Nanobody design against a Bacteroidales phospholipase D-like protein

The target is a phospholipase D-like domain-containing protein from Bacteroidales, possibly a single domain of it: MYKRRLKGYASVGYKIQQSDSKDLFGVGQSAIFTGKNYQDSFFADLLNASKSIIISATKLWFAKRVPILELLAELSARGVEVIVFTRQLSDKDKMLLSGVQVNVKEKLSLHASIIDKSVVWYGSVNYLGYNAEDNHTMRIMESSIAEEVIEILYE

The starting binder is a 120-residue nanobody: QVQLQESGGGSVQAGGSLRLSCVASGSSFSDSMMDWYRQAPGKQRELVAGIFPTGFAGYGDFVKGRFTISRDNAKNTVYLQMDSLKPEDTAVYYCAADEFLDYGTEEEYWGHGTQVTVSS

In silico complex, binder last:
């Protein structure tokens, strides 16, 4: 149950939203998702990317996740800058991520996705790997947080 | 358990073509990523191409553009179409299957290999 109810909402355009809200993506608000219910909202953010996508995932596992591989390749082909940070890059994963810039960082410890330097997904969810149902991620619409996470990834 | 049988290897002149086949039996083919590897004498085995059940495929840099991987899920078969063959493509080609299991684990199965020889 993700709704935090509005106060003063009737005349002001902000609100707290949950993963089941489909009308207010892009409004400055946060939501909490689980490893099983984050995907539709995450894919919607990726589909709307116009400039850049940075994904930090400590372990890559693409098994039944072909839709995300296809989407990243399509976005890269359209000129969106797609960057992945991970701890290790196997030959198979390198082959599957053709057209994507991969930065190997052996001590990488965080899972995050930053879209257009303004939307941040952050938590225990691995966006390019396997997730248990009880993993969680927060979606944050805040460019200052995006800048901070990017600085951490490039340190 | 998955058992894999390659066929279609042989000898050709440079510039020629071959089509390798790999038939899978046993466990579910429809859930497996299928790969082709090759190994020349004295060299390490290298990944040639891979294909997911959905048809999404990737290729090693050295063969991209000349080889095409495909699969027929109804026949439990994966193919490697090899065009514009070069002498350096001479190797034993192996079919492999990655059966994806629950919770991010997988099991890997290998065929016995088929020889491809490309003469100048």
């Amino acid at each position: 149950m993700y709704k935090r109810r509005l106060k003063g909402y009737a005349s002001v355009g902000y609100k707290i939203q949950q993963s089941d809200s489909k009308d207010l993506f892009g409004v400055g608000q946060s939501a909490i998702f689980t490893g099983k219910n984050y995907q539709d909202s995450f894919f919607a953010d990726l589909l709307n990317a116009s400039k850049s996508i940075i994904i930090s995932a400590t372990k890559l596992w693409f098994a039944k996740r072909v839709p995300i591989l296809e989407l990243l390749a399509e976005l890269s082909a359209r000129g969106v800058e797609v960057i992945v940070f991970t701890r290790q890059l196997s030959d198979k994963d390198k082959m599957l991520l053709s057209g994507v810039q991969v930065n190997v960082k052996e001590k990488l410890s965080l899972h995050a996705s930053i879209i257009d330097k303004s939307v941040v997904w952050y938590g225990s969810v691995n966006y390019l790997g396997y997730n248990a149902e009880d993993n969680h991620t927060m979606r944050i619409m805040e460019s200052s947080i995006a800048e901070e996470v990017i600085e951490i990834l490039y340190e | 358990q998955v058992q894999l049988q390659e066929s279609g290897g042989g000898s050709v002149q440079a510039g020629g073509s071959l089509r390798l086949s790999c038939v899978a039996s046993g466990s579910s083919f429809s859930d497996s990523m299928m790969d082709w590897y090759r190994q020349a004498p004295g060299k390490q085995r290298e990944l040639v191409a891979g294909i997911f059940p959905t048809g999404f495929a990737g290729y090693g840099d050295f063969v991209k553009g000349r080889f095409t991987i495909s699969r027929d899920n109804a026949k439990n078969t994966v193919y490697l179409q090899m065009d514009s063959l070069k002498p350096e493509d001479t190797a034993v080609y192996y079919c492999a299957a990655d059966e994806f299991l629950d919770y991010g684990t997988e099991e890997e199965y290998w065929g016995h290999g088929t020889q491809v020889t490309v003469s100048s």

The starting site includes a largely hydrophobic helical patch (target V66, L69, M95 and L96), the charged target K92, and loop residues such as target W61, A63 and Y130. Numbering is sequential along each chain rather than by an antibody scheme, and every swap is in the binder. All structures and binding outcomes here are computed predictions, not measurements.

Trial 1. Y59→L changes a CDR2 residue that grazes target M95, and F100→K removes a CDR3 ring lying against target W61 and A63. The predicted change in binding is an increase over the start, making this the current lead. L59 still grazes target M95 and K100 has no stable contact, while binder Y103 gains contact with target W61 and a hydrogen bond to target K59. Binder K64 also bonds to target S98. These indirect gains may explain the result, but neither swap can be credited alone.

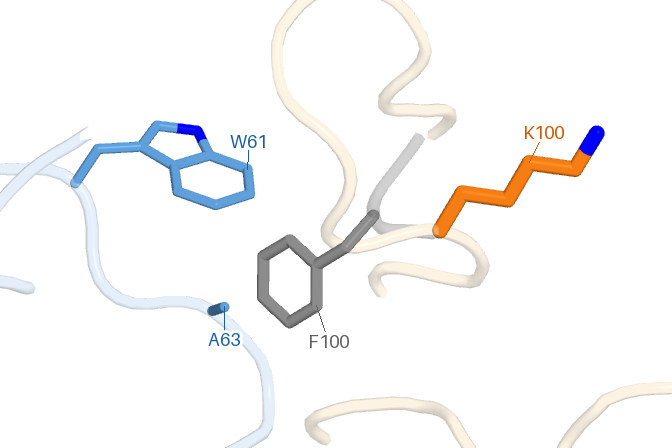
F100→K beside target W61 and A63, with the old side chain gray, the new one orange and target residues blue. Here and below, any dashes link polar atoms that lie close in one sampled model; only those that persist from model to model count as bonds in the text.

Trial 2. D31→E in CDR1 and G58→M in CDR2 alter residues that only brush target K64 and M95, respectively. After these swaps, the binder is expected to show a large loss in affinity, and the lead stands. No reliable pose emerges. Methionine may crowd a space that suits glycine, though its effect is not isolated.

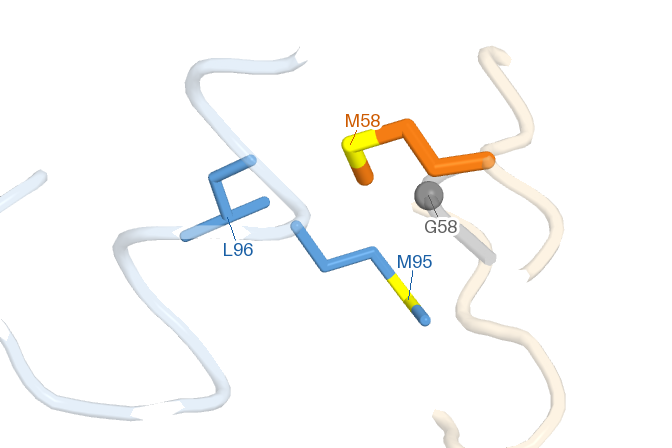
G58→M beside target M95 and L96.

Trial 3. F52→Y adds a hydroxyl to a CDR2 ring resting on target K64, V66, L69 and L96, while L59→M changes a marginal contact with target M95. Together they leave predicted affinity about the same and are not kept. Y52 retains those partners except target L69, M59 stays marginal, and binder D31 settles against target K64. The patch seems to accept either ring.

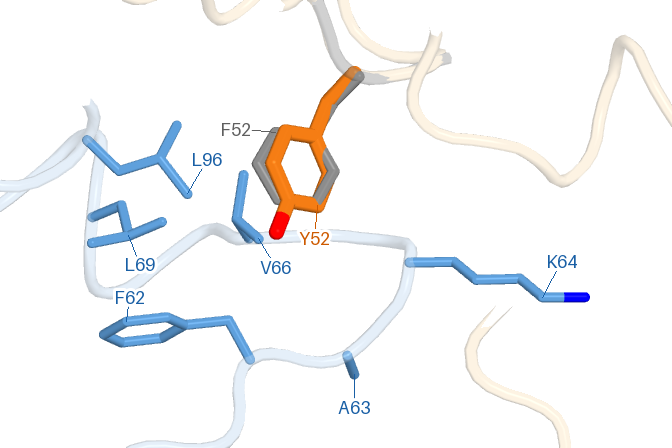
F52→Y among target K64, V66, L69 and L96.

Trial 4. F52→H changes the same ring, and L101→Y replaces a CDR3 residue touching target A63. Modelled affinity is diminished versus the current lead, so both are dropped. H52 hydrogen-bonds to the backbone of target A63 but keeps only V66 of its old target partners. Y101 still meets target A63, and binder Y103 loses its bond to target K59. The smaller, more polar histidine probably covers the hydrophobic patch less well.

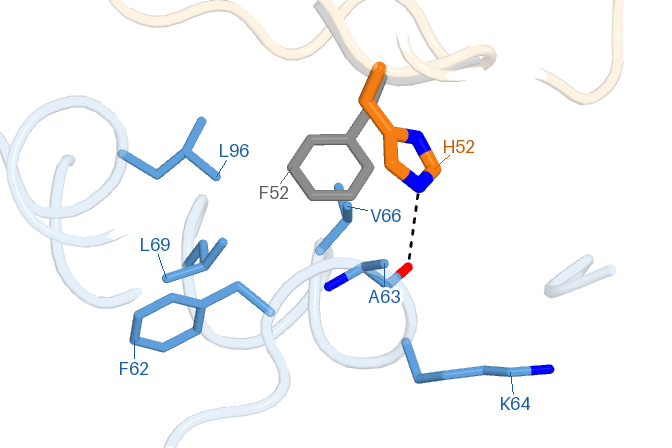
F52→H among target A63, K64, V66, L69 and L96.

Trial 5. G50→E puts an acidic side chain on a CDR2 glycine that just reaches target M95. The computed change in binding is a large decrease, and the swap is discarded. The binder cannot be placed with confidence. There may be too little room to bury a long, charged side chain, even with target K92 nearby.

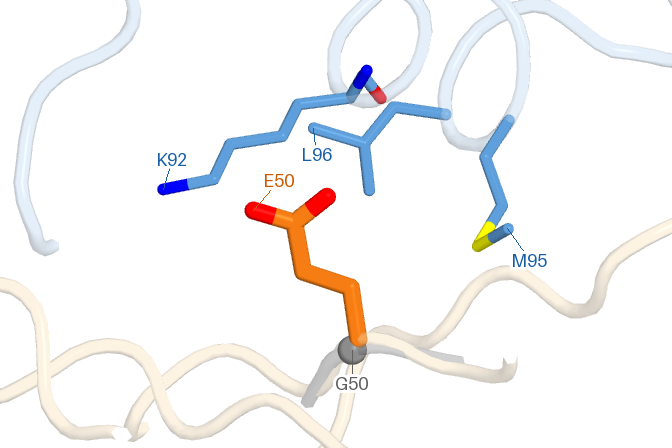
G50→E beside target K92, M95 and L96.

Trial 6. D31→E and G50→F change residues in faint contact with target K64 and M95, respectively. With both in place, the binder is predicted to lose much of its affinity, and the lead stands. Its pose is again uncertain. Hydrophobic phenylalanine fares as poorly as glutamate at position 50, suggesting a size limit, although D31→E may contribute.

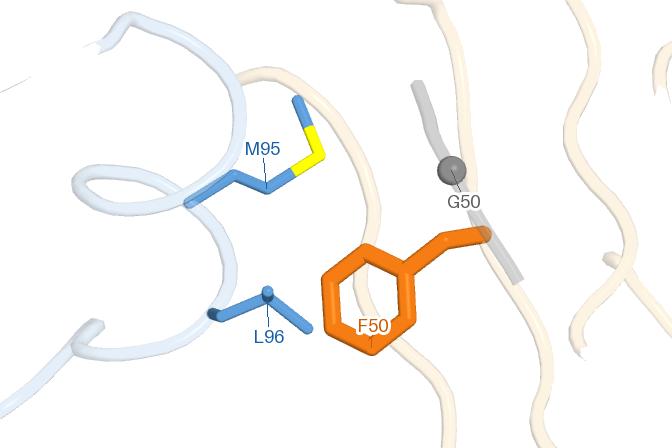
G50→F beside target M95 and L96.

Trial 7. F52→K replaces the ring on target K64, V66, L69 and L96, and T54→V changes a CDR2 neighbor touching target V66. The pair sharply decreases predicted affinity and is not kept. There is no trustworthy pose to inspect, but a positive charge plausibly suits neither the hydrophobic patch nor the adjacent target K64.

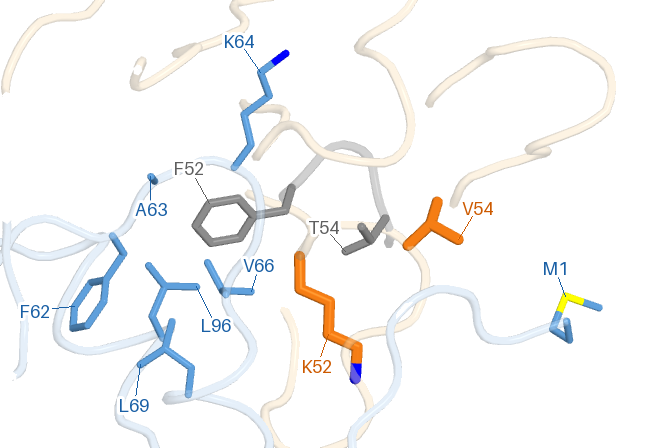
F52→K and T54→V near target K64, V66, L69 and L96.

Trial 8. L101→Y changes the residue against target A63, and Y103→D removes a CDR3 ring that contacts target K59, W61 and Y130 and hydrogen-bonds to that lysine. Predicted affinity is improved, and this becomes the current lead. Y101 only skims target W61 and D103 only skims target Y130, while binder K100 now leans on target W61. These sparser contacts do not explain the gain.

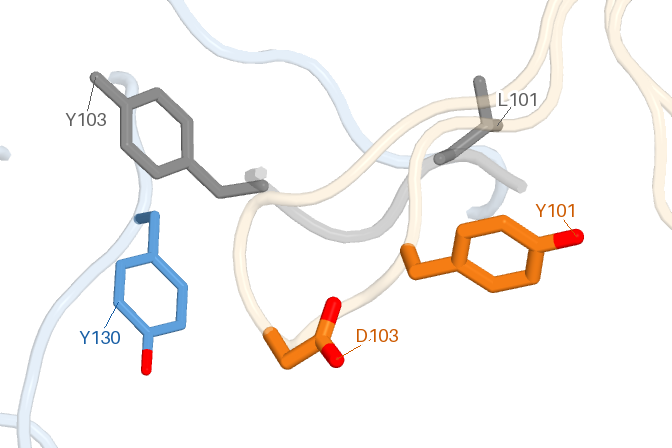
Y103→D and L101→Y with target Y130, the earlier binder overlaid on the variant's pose.

Trial 9. K100→F restores the original ring in place of the lysine on target W61. After this swap, the binder is expected to show a large gain in affinity, and it becomes the current lead. The pose shifts, and F100 nestles among target L6, Y9, W61 and A63, with a backbone-to-backbone hydrogen bond to target L6. Binder D31 and P53 reach target K7 and Y9, respectively, although binder F52 leaves target K64 and L69. An aromatic ring likely fills this hydrophobic niche better than lysine. The predicted gain in trial 1 may therefore reflect Y59→L or the different CDR3 around position 100.

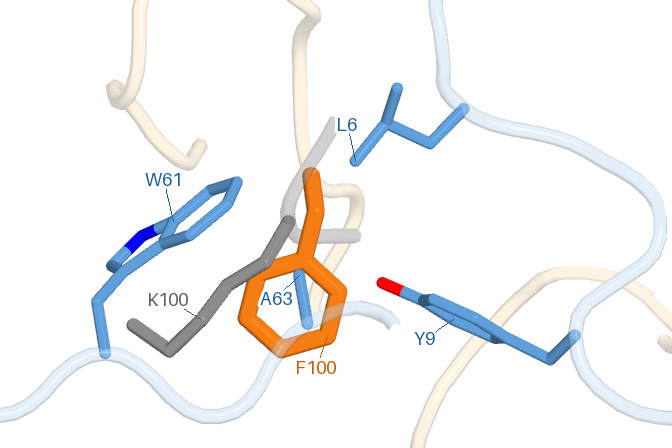
K100→F among target L6, Y9, W61 and A63, the earlier binder overlaid on the variant's pose.

Trial 10. D31→S changes a residue now touching target K7 and bonding to the backbone of target G8. D102→G trims a CDR3 residue that lies against target R4 and hydrogen-bonds to its backbone and to target Y130. The pair greatly decreases modelled affinity and is dropped. S31 has no lasting contact, G102 keeps only the bond to target Y130, and binder E99 loses its salt bridge to target R5. One or both aspartates probably secure the target's N-terminal stretch.

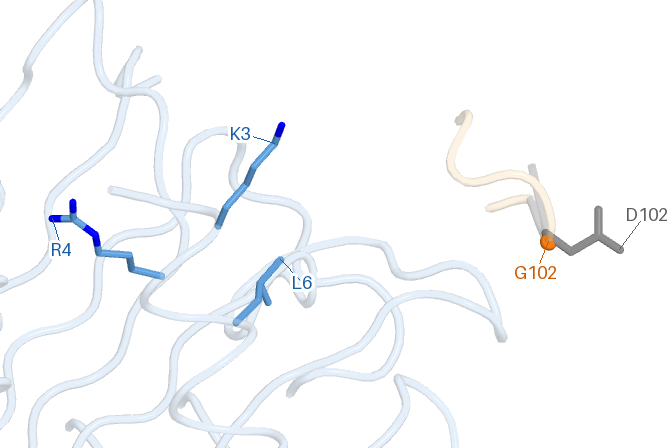
D102→G beside target K3, R4 and L6.

Trial 11. F56→G removes a CDR2 ring spanning target V66, L69, E70 and L96. Computed affinity is greatly diminished versus the current lead, which stays. No dependable pose is found. As a single swap, this points to binder F56 as an anchor, probably because it buries hydrophobic surface, though glycine may also loosen the loop.

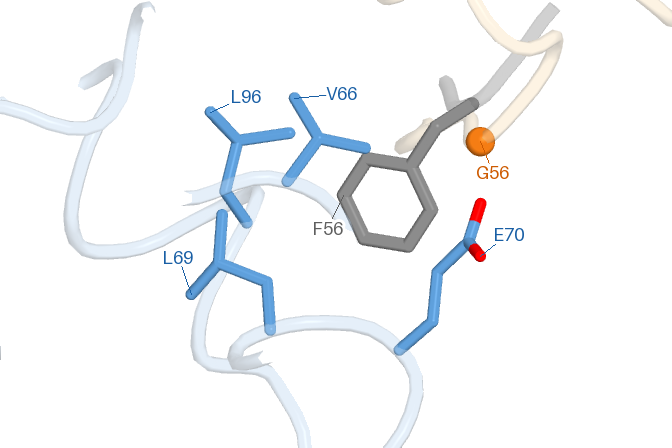
F56→G beside target V66, L69, E70 and L96.

Trial 12. F100→Q replaces the ring among target L6, Y9, W61 and A63, and G104→S changes a CDR3 glycine whose backbone bonds to target W61. The predicted change in binding is a large decrease, so neither is kept. The pose moves, Q100 finds no consistent partner, S104 merely grazes target K59, and contacts with target R5, K7 and Y9 are lost. Like lysine, glutamine seems too polar for the niche, although G104→S may share the blame.

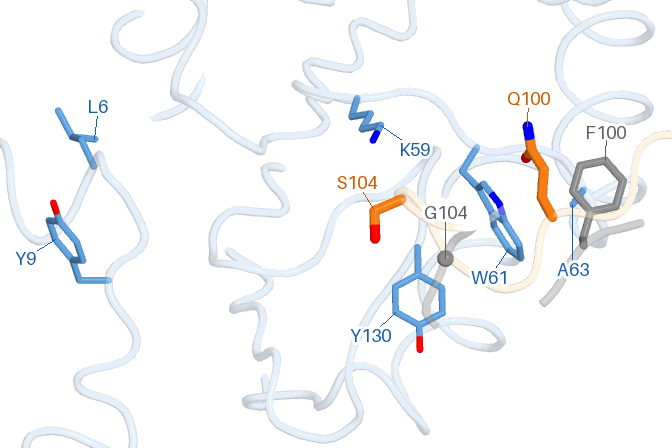
F100→Q and G104→S near target L6, Y9, K59, W61 and A63.

Trial 13. M33→L alters a CDR1 residue against target K92 and L96, and F56→W enlarges the ring on target V66, L69, E70 and L96. Afterward the binder is expected to show a large loss in affinity, and the lead stands. Its placement is unresolved. Branched leucine or bulky tryptophan may spoil a close fit, but their effects cannot be separated.

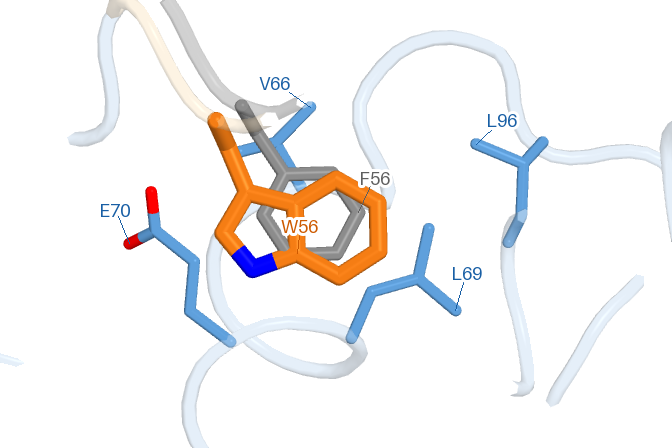
F56→W beside target V66, L69, E70 and L96.

Trial 14. G50→A adds a methyl group to the glycine grazing target M95, and D98→V removes a CDR3 salt bridge to target K92. The pair increases predicted affinity and gives the new lead. A50 rests against target K92, which V98 hardly reaches. Binder S32 gains a hydrogen bond to target R5 and binder E106 one to target W61, while binder E108 also loses a salt bridge to target K92. Alanine may fill a gap too small for glutamate or phenylalanine, though either swap could drive the gain.

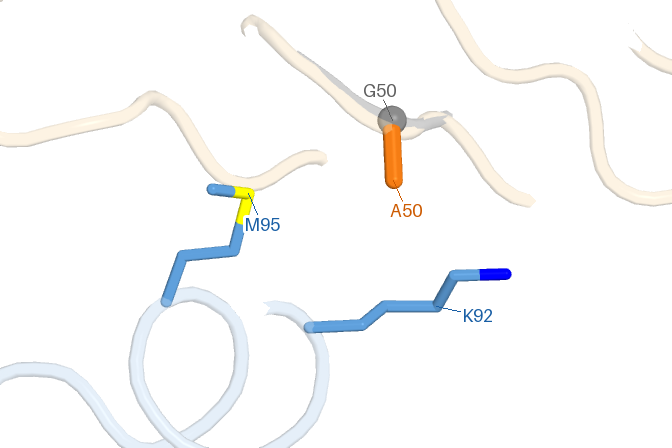
G50→A beside target K92 and M95.

Trial 15. F56→M puts a flexible chain in place of the ring on target V66, L69, E70 and L96. Predicted affinity is diminished versus the current lead, and the swap is dropped. M56 keeps those partners except target L96, and CDR1 loses hydrogen bonds to target R5 and G8. Phenylalanine's shape appears to matter as well as its hydrophobicity.

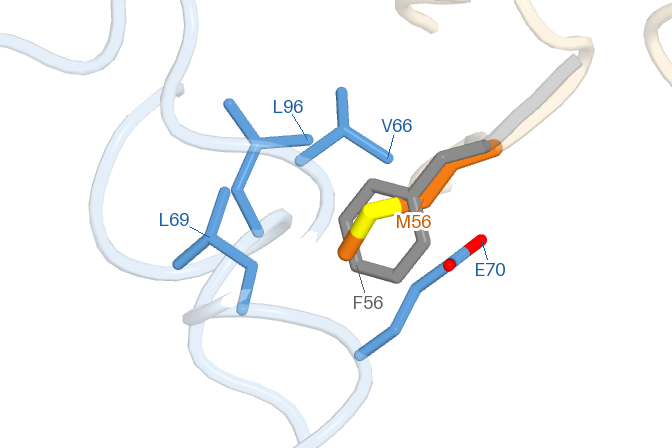
F56→M beside target V66, L69, E70 and L96.

The best design comes from trial 14 and is predicted to bind far better than the start, with a confidently modelled interface. It carries G50→A, Y59→L, D98→V, L101→Y and Y103→D: QVQLQESGGGSVQAGGSLRLSCVASGSSFSDSMMDWYRQAPGKQRELVAAIFPTGFAGLGDFVKGRFTISRDNAKNTVYLQMDSLKPEDTAVYYCAAVEFYDDGTEEEYWGHGTQVTVSS

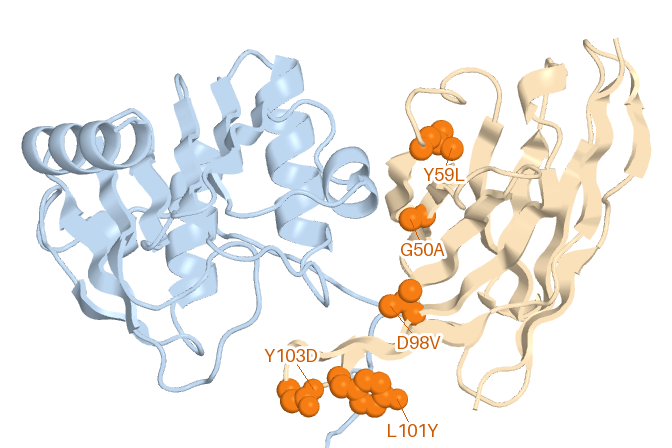
The final complex, with the target pale blue, the binder pale orange and side chains that differ from the start as orange spheres.

The predictions favor a binder with aromatic anchors on two parts of this target. Binder F100 fills the niche of target L6, Y9, W61 and A63, while binder F52 and F56 cover the patch around target V66 and L96. Phenylalanine does best of the residues tried at 56 and 100, and tyrosine appears tolerable at 52. Around target K92, the favored design has binder M33, a small A50 and a salt bridge from D35, without needing one from position 98.

The target's basic N-terminal stretch is best met by acidic side chains and backbone hydrogen bonds. Binder D31 and D102 bond to its backbone, binder E99 and E107 pair with target R5 and K3, and binder Y101 lies alongside. The predictions disfavor large side chains at binder position 50 and loss of the ring at 56 or 100. On the weaker evidence of paired swaps, they also disfavor histidine or lysine at 52, tryptophan at 56, bulk at 58 and replacing the aspartates at 31 and 102.